# A minibinder against the molybdopterin synthase catalytic subunit

The starting design is a 70-residue minibinder that lays its first helix and last strand against the molybdopterin synthase catalytic subunit of Candidatus Methylacidithermus pantelleriae. Every structure and binding outcome here is computed, and none is measured.

Target sequence: MGRILTQRDGPMEISVRLTSHPLESWELSFPLDGSSGVVLVFYGVVRREEQNHWIEALHYEAYETMAKEELFRICQELGKRYPCQRVEVVHRVGKVPVGEASLGIRVFARHRSEALGLLTELVDRLKERVPIWKAPCTINNS

Starting design: SRITLDVEGDKIKVIVDVSSDVKAELEEAKERVYQAVRQLYEQGLFVKEIELEIRLGGRTYIIIFTTVDQ

Modelled complex:
Amino acid sequence: MGRILTQRDGPMEISVRLTSHPLESWELSFPLDGSSGVVLVFYGVVRREEQNHWIEALHYEAYETMAKEELFRICQELGKRYPCQRVEVVHRVGKVPVGEASLGIRVFARHRSEALGLLTELVDRLKERVPIWKAPCTINNS
Amino acid sequence: SRITLDVEGDKIKVIVDVSSDVKAELEEAKERVYQAVRQLYEQGLFVKEIELEIRLGGRTYIIIFTTVDQ
Repeated sequence: MGRILTQRDGPMEISVRLTSHPLESWELSFPLDGSSGVVLVFYGVVRREEQNHWIEALHYEAYETMAKEELFRICQELGKRYPCQRVEVVHRVGKVPVGEASLGIRVFARHRSEALGLLTELVDRLKERVPIWKAPCTINNS
Repeated sequence: SRITLDVEGDKIKVIVDVSSDVKAELEEAKERVYQAVRQLYEQGLFVKEIELEIRLGGRTYIIIFTTVDQ
């Protein structure tokens, strides 16, 4: 009876956030009703080397409303192509030190093929289309 | 202040010749860049780089913002 309700009648669930706070580890709170066979977690982490220079941090600028709208639209488009159940995207704004994550993506799906496909294209489109930019941070901005 | 904005493909260069209030004039420049970015996005054109040049007291400061890394 309830398994008929596991058909994908509606669109993929989408959560998009921008935050000035450090990303928290996602709790292991899966939909444990057997509906998901895959949970992917991806973190984009600030590396020490940027264009052959060692840096201490990256400063992220975004037009937040426009960025959230574009991210949501991208996720909607990808959800039509990759039948995933839920995608969550969180991007930091402001100063992000080396070794901290600036981007988190979590994908819930039945099988790994659609989850990996969605994740790969989402990251590519995010860097290409979303109005979020970075610059090496001057640590002492007096 | 004088704010000059130039769009070249997927890059925007903005020059702010600061006259009195650095913070207020930079905020005005940010708003002008926003309007340009929105206009380009409506045309399906995406911005990969924003070069901000600040001219203040005879000195020039350049900050280059690029799309997120991979």

Along the binder's helix, Lys30 forms a salt bridge with target Glu61, while Tyr34, Val37 and Tyr41 cover a patch that includes target Tyr63, Met66 and Trp133. Binder Val47, Ile50 and Phe65 also gather around that tryptophan. Thr66, in the binder's last strand, makes a backbone hydrogen bond with target Lys134, and the tail continues toward target Tyr60.

1. Mutating Val37 to Met suggests poorer binding to the target. The valine sits on the helix against target Tyr63, Met66 and Trp133, and with methionine the binder can no longer be placed reliably. A long side chain probably fits this spot badly, and the starting sequence remains the working design.

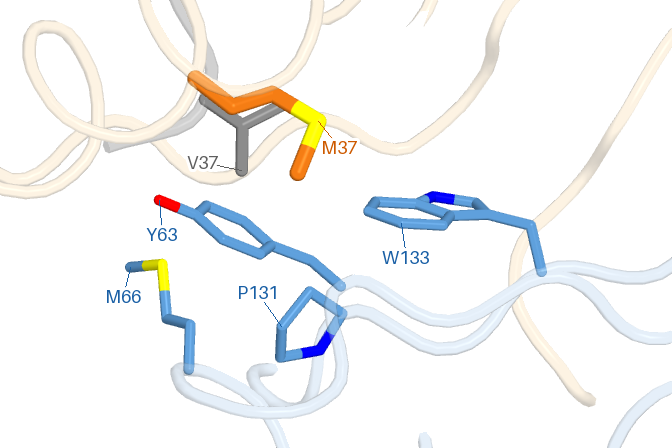
Val37 to Met, with the old side chain gray, the new one orange, and target Tyr63, Met66, Pro131 and Trp133 blue. These views use one predicted model apiece and draw its polar contacts as dashes; a bond that most other predictions lack is treated as absent in the text.

2. Tyr34 to Ala leaves a weaker predicted binder. The tyrosine lies against target Tyr63 and Met66, with a backbone hydrogen bond to the former, whereas the mutant has no well-defined binding mode. Presumably a methyl group cannot replace the surface that the ring buries.

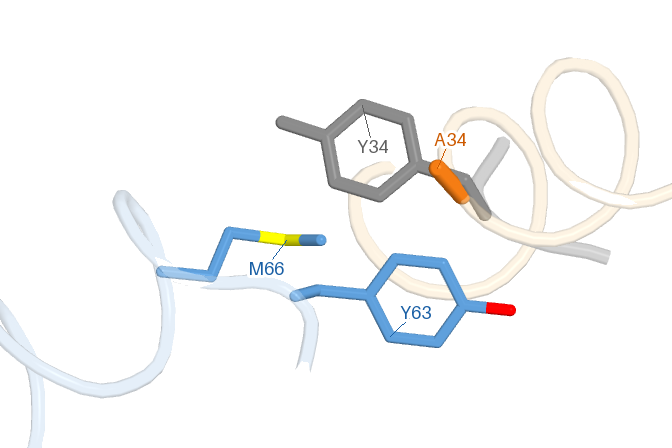
Tyr34 to Ala, beside target Tyr63 and Met66.

3. With Tyr34 to Phe and Phe46 to Tyr, the modelled interface is likely better than the working design's. Phe34 keeps a ring on target Tyr63 and trades target Met66 for Ala62, while loop residue 46 rests on target Arg129 either way. Binder Phe65 picks up target His59 and Lys134, although the backbone hydrogen bonds to target Tyr63 disappear. Either mutation could be responsible, and both are carried forward.

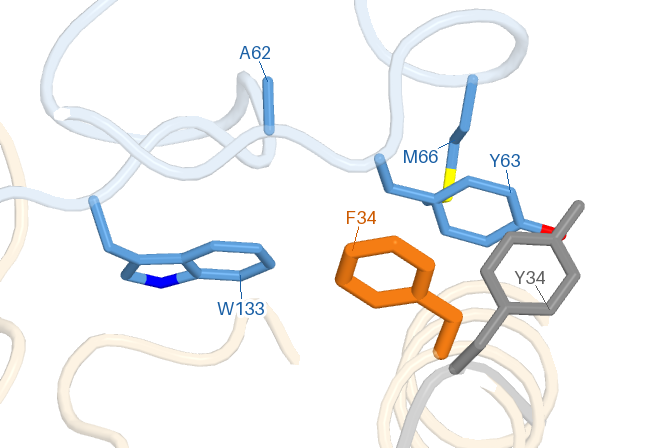
Tyr34 to Phe, with target Ala62, Tyr63, Met66 and Trp133.

4. In silico, the affinity of the Val37 to Thr mutant is on par with the working design's. Threonine keeps the contact with target Trp133 and loses the one with Tyr63. It has nearly valine's size and branching, which suggests that shape matters more here than a wholly nonpolar surface. Valine stays.

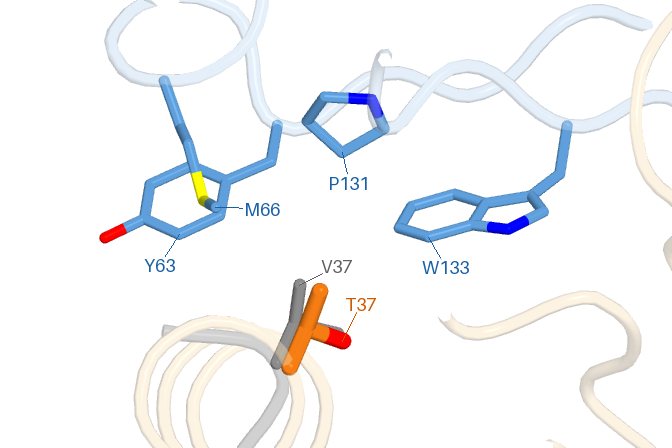
Val37 to Thr, facing target Tyr63, Met66 and Trp133.

5. Modelling Arg38 to Gln with Phe65 to Tyr suggests far poorer binding. Arg38, on the helix, only grazes target Tyr63 and Met66, but Phe65 is bedded on target His59, Glu61, Lys134 and Ala135. No convincing complex emerges for the mutant. An added hydroxyl may be awkward in this setting, though the lost charge could matter too.

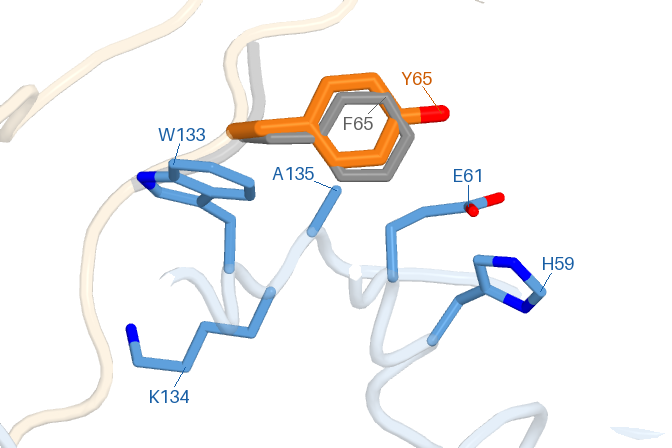
Phe65 to Tyr, with target His59, Glu61, Trp133, Lys134 and Ala135.

6. Ile50 to Phe with Val68 to Trp is predicted to leave about as good a binder. Phe50, in the third strand, keeps target Trp133 and reaches Glu61. In the tail, Trp68 holds on to target Tyr60 and exchanges Ile132 for Leu103, Leu126 and Lys127. Binder Thr66 loses a hydrogen bond to target Lys134, perhaps offsetting the broader packing. Neither mutation is kept.

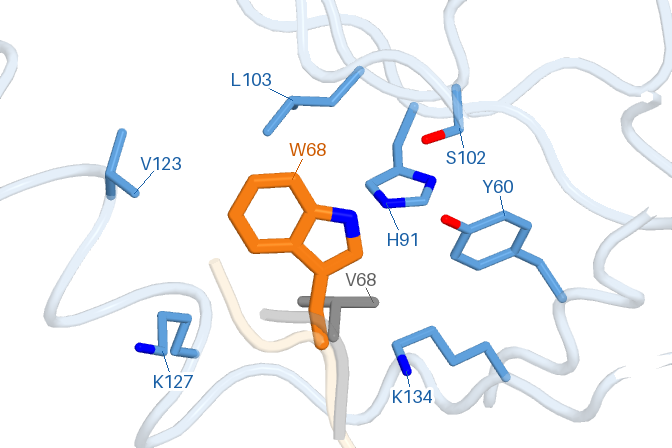
Val68 to Trp, near target Tyr60, Leu103, Val123 and Lys127.

7. For Val37 to Tyr with Ile64 to Trp, the computed interface is likely worse than the working design's. Tyr37 adds target Met66 and Pro131 to valine's partners and hydrogen-bonds to the backbone of target Arg129. Residue 64, on the last strand, remains at the fringe. The contacts alone do not explain the decline, although crowding at position 37 would agree with the methionine result.

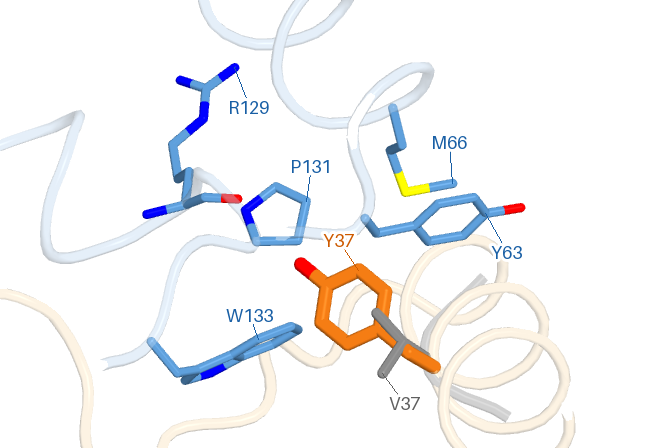
Val37 to Tyr, among target Tyr63, Met66, Arg129, Pro131 and Trp133.

8. With Lys30 to Glu and Phe65 to Tyr, predicted affinity declines sharply. The mutant has no dependable placement, so only the old contacts can guide us. Lys30 pairs with target Glu61, and glutamate would turn that attraction into repulsion. Phe65 touches the same target glutamate, and the two effects cannot be separated.

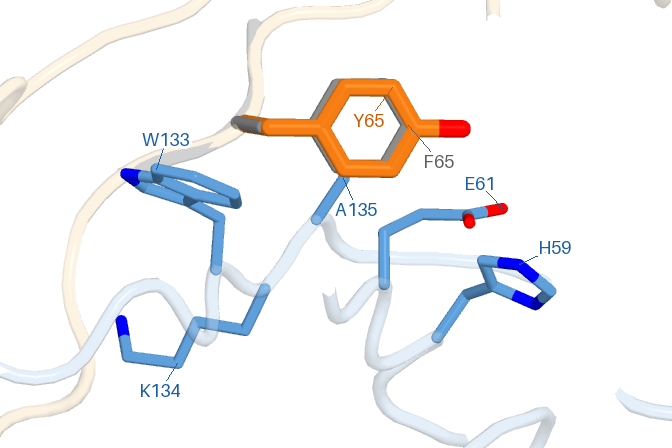
Phe65 to Tyr, beside target His59, Glu61 and Trp133 through Ala135.

9. The calculation for Lys30 to His with Ile64 to Leu suggests much poorer binding, and the mutant's position on the target is uncertain. Ile64 merely brushes target Lys134 and Ala135, whereas Lys30 supplies the salt bridge to target Glu61. Histidine is shorter and mostly neutral, so losing that bridge is a plausible cause, though it is not tested alone.

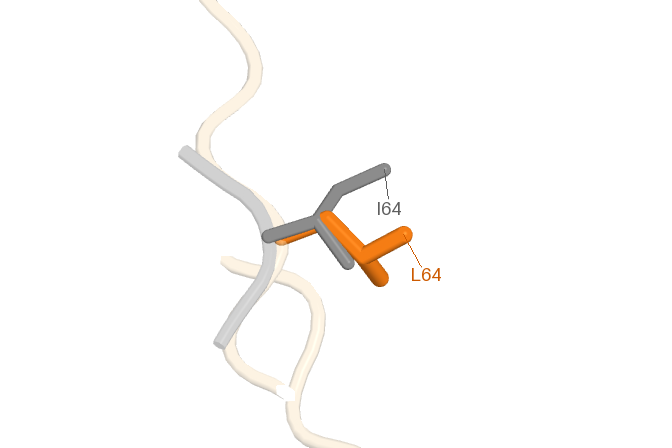
Ile64 to Leu, with no target residue near enough to draw.

10. Tyr46 to Arg with Phe65 to Tyr is expected to leave a weaker binder. Both original rings lie on the target, and the mutant yields no trustworthy complex. Arginine would put a positive charge beside target Arg129, where Tyr46 rests. Tyr65 is again a suspect, but again it comes with another mutation.

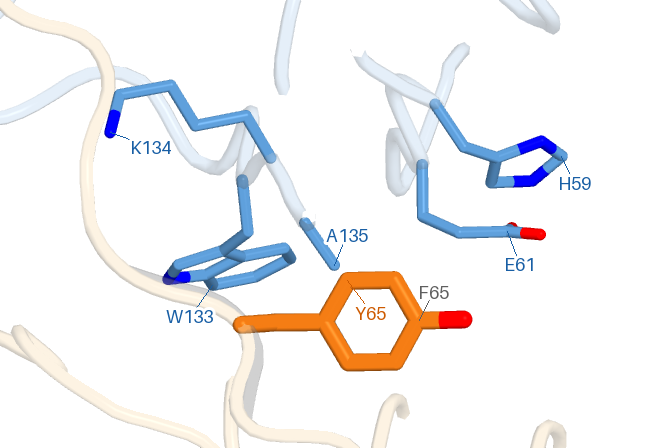
Phe65 to Tyr, shown against target His59, Glu61, Trp133 and Lys134.

11. For Ile64 to Phe, the modelled interface is likely equal to the working design's. Either side chain only skims target Lys134 and Ala135, with the ring also approaching Pro136. This tolerance hints that the earlier losses involving position 64 owe more to the accompanying mutations. Isoleucine stays.

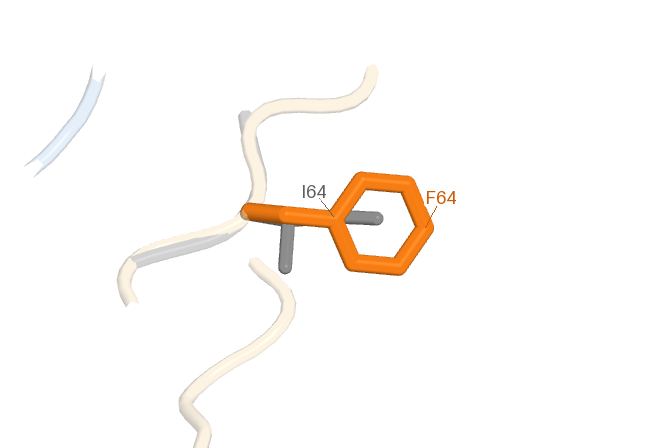
Ile64 to Phe, with no target residue within drawing range.

12. With Val68 to Asp and Gln70 to Tyr, computed affinity improves greatly. Where valine offers only packing against target Tyr60 and Ile132, Asp68 hydrogen-bonds to target Tyr60 and forms a salt bridge with Lys134. Gln70 touches target Gly44 and Leu103, whereas Tyr70 lies against target Leu103, Val123, Leu126 and Lys127 and hydrogen-bonds to His91. Binder Asp69 also pairs with target Lys127, while binder Thr66 gives up a hydrogen bond to target Lys134. The tail seems to match this surface well, with acids by the lysines and a ring on the nonpolar patch. The mutations share the credit and both enter the working design.

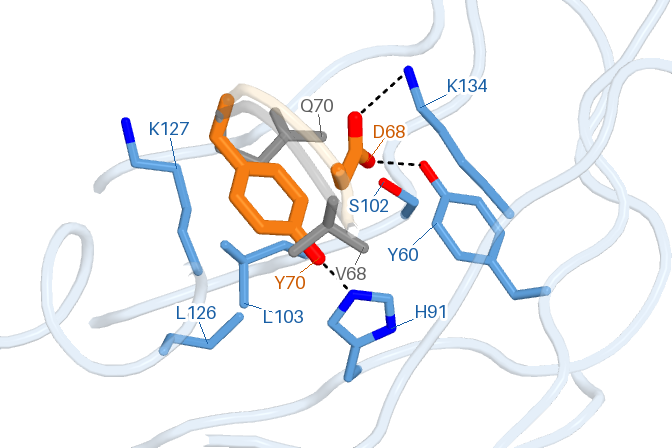
Val68 to Asp and Gln70 to Tyr, with target Tyr60, His91, Leu103, Leu126, Lys127 and Lys134.

13. Modelling Val37 to Ile suggests poorer binding. Both residues touch target Trp133, but binder Phe65 loses its contact with that ring, and binder Asp69 switches from target Lys127 to Arg47 and Lys134. Even one extra carbon may be enough to shift how the binder sits.

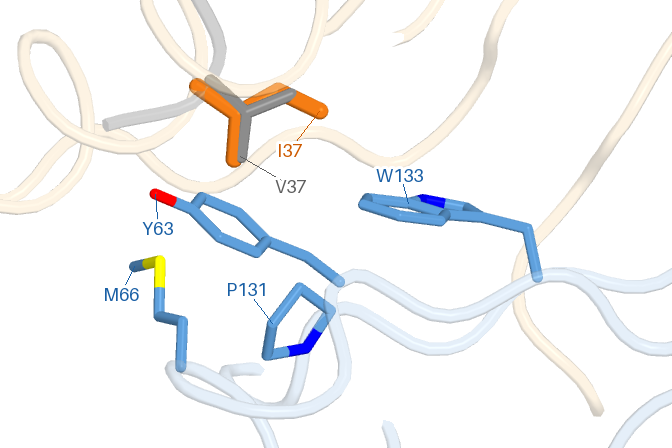
Val37 to Ile, next to target Tyr63, Met66, Pro131 and Trp133.

14. Phe34 to Leu with Phe65 to Trp leaves a weaker predicted binder. Leu34 keeps target Tyr63 but loses Ala62, and Trp65 has the same partners as phenylalanine. Backbone hydrogen bonds to target Tyr63 return, while one from binder Lys48 to the backbone of target Glu128 goes. The missing ring at 34 or the extra bulk at 65 could be responsible.

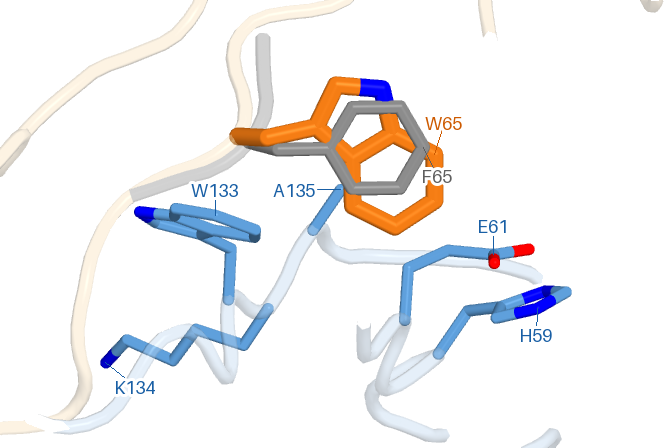
Phe65 to Trp, with target His59, Glu61, Trp133, Lys134 and Ala135.

15. With Tyr46 to Phe and Phe65 to Tyr, the computed interface is likely as good as the working design's. Phe46 spreads from target Glu128 and Arg129 onto Val130 and Pro131, and Tyr65 keeps all of phenylalanine's neighbours. Binder Arg38 gains a salt bridge with target Glu69, while binder Val47 loses its packing against target Trp133. Tyrosine at 65 is therefore tolerable in some settings, perhaps because of the new tail or Phe46. The pair is not kept.

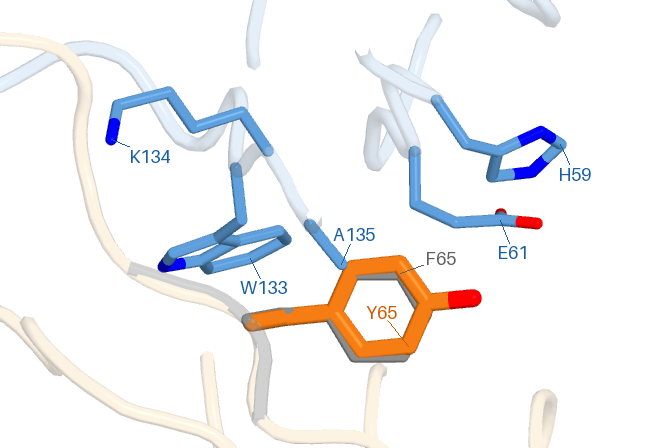
Phe65 to Tyr, alongside target His59, Glu61, Trp133 and Ala135.

16. In silico, the affinity of the Thr67 to Lys mutant improves over the working design's. The threonine, at the start of the tail, makes only glancing contact. Lysine lies along target Trp133 and hydrogen-bonds to the backbone of Val130, although binder Lys48 loses its bond to target Glu128. Its length probably lets it cover the ring and still reach a carbonyl. Lys67 is carried forward.

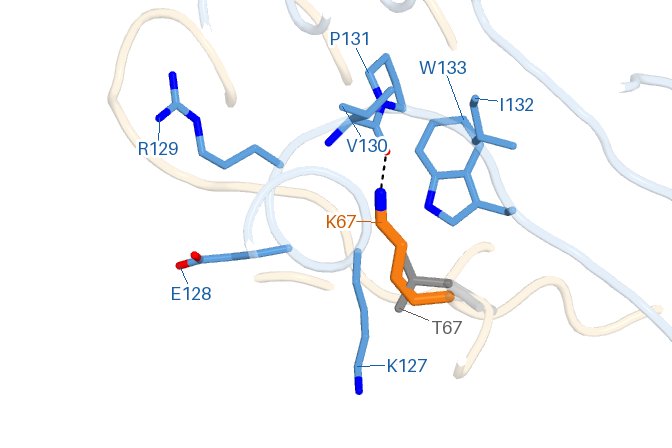
Thr67 to Lys, with the target stretch from Lys127 to Trp133.

17. The calculation for Phe34 to Ile suggests poorer binding. Like leucine, isoleucine keeps target Tyr63 and loses Ala62. Binder Val33 now touches target Tyr63, but binder Arg38 loses its hydrogen bond to it. This single mutation strengthens the inference that the site prefers a flat aromatic ring.

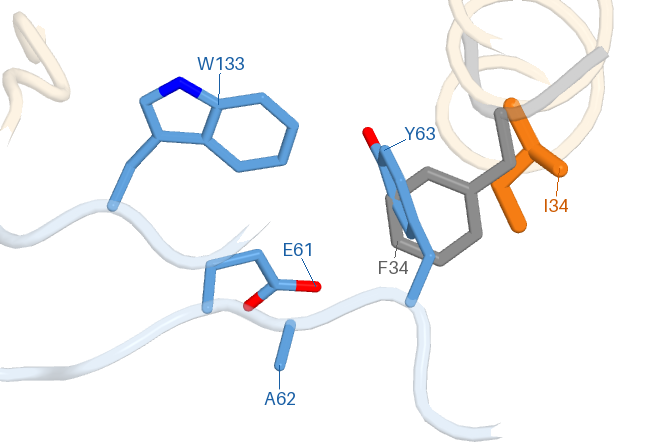
Phe34 to Ile, near target Glu61, Ala62, Tyr63 and Trp133.

18. Tyr70 to Trp is predicted to leave an equally good binder. Tryptophan retains target Leu103, Leu126 and Lys127, gives up His91 and Val123, and gains Gly44 and a backbone hydrogen bond to Lys127. Either ring appears able to cover this patch, and tyrosine stays.

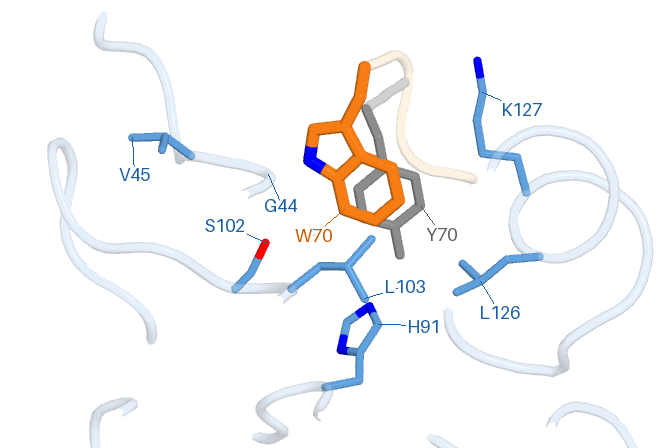
Tyr70 to Trp, with target Gly44, His91, Leu103, Leu126 and Lys127.

The best design overall is mutant 16, which carries Tyr34 to Phe, Phe46 to Tyr, Thr67 to Lys, Val68 to Asp and Gln70 to Tyr. Its interface is modelled with confidence, and its predicted binding is far better than the starting design's.

Final design: SRITLDVEGDKIKVIVDVSSDVKAELEEAKERVFQAVRQLYEQGLYVKEIELEIRLGGRTYIIIFTKDDY

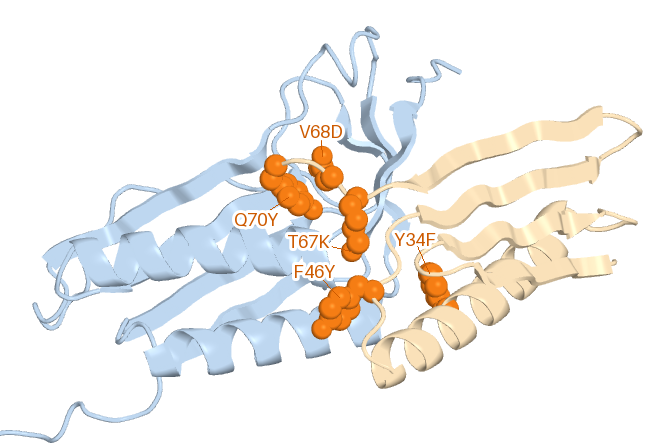
The whole final complex, with the target pale blue, the binder pale orange, and side chains that differ from the start as orange spheres.

On the binder's helix, the predictions favor a lysine at 30 opposite target Glu61, an aromatic ring at 34 against target Ala62 and Tyr63, and a small branched residue, valine or threonine, at 37 beside target Trp133. Binder Val47, Ile50 and Phe65 complete the packing around that tryptophan, a ring at 46 rests on target Arg129, and the backbone of binder Thr66 pairs with target Lys134. Position 64 appears to contribute little.

In the tail, they favor a lysine at 67 reaching the backbone of target Val130, and acidic residues at 68 and 69 near target Tyr60, Lys134 and Lys127. These go with tyrosine or tryptophan at 70, over target Leu103 and Leu126.

They disfavor anything larger than valine at 37 and aliphatic replacements at 34. On the weaker evidence of paired mutations, they also argue against removing Lys30, placing arginine at 46, or enlarging Phe65, where tyrosine is tolerated in only one of the settings tried.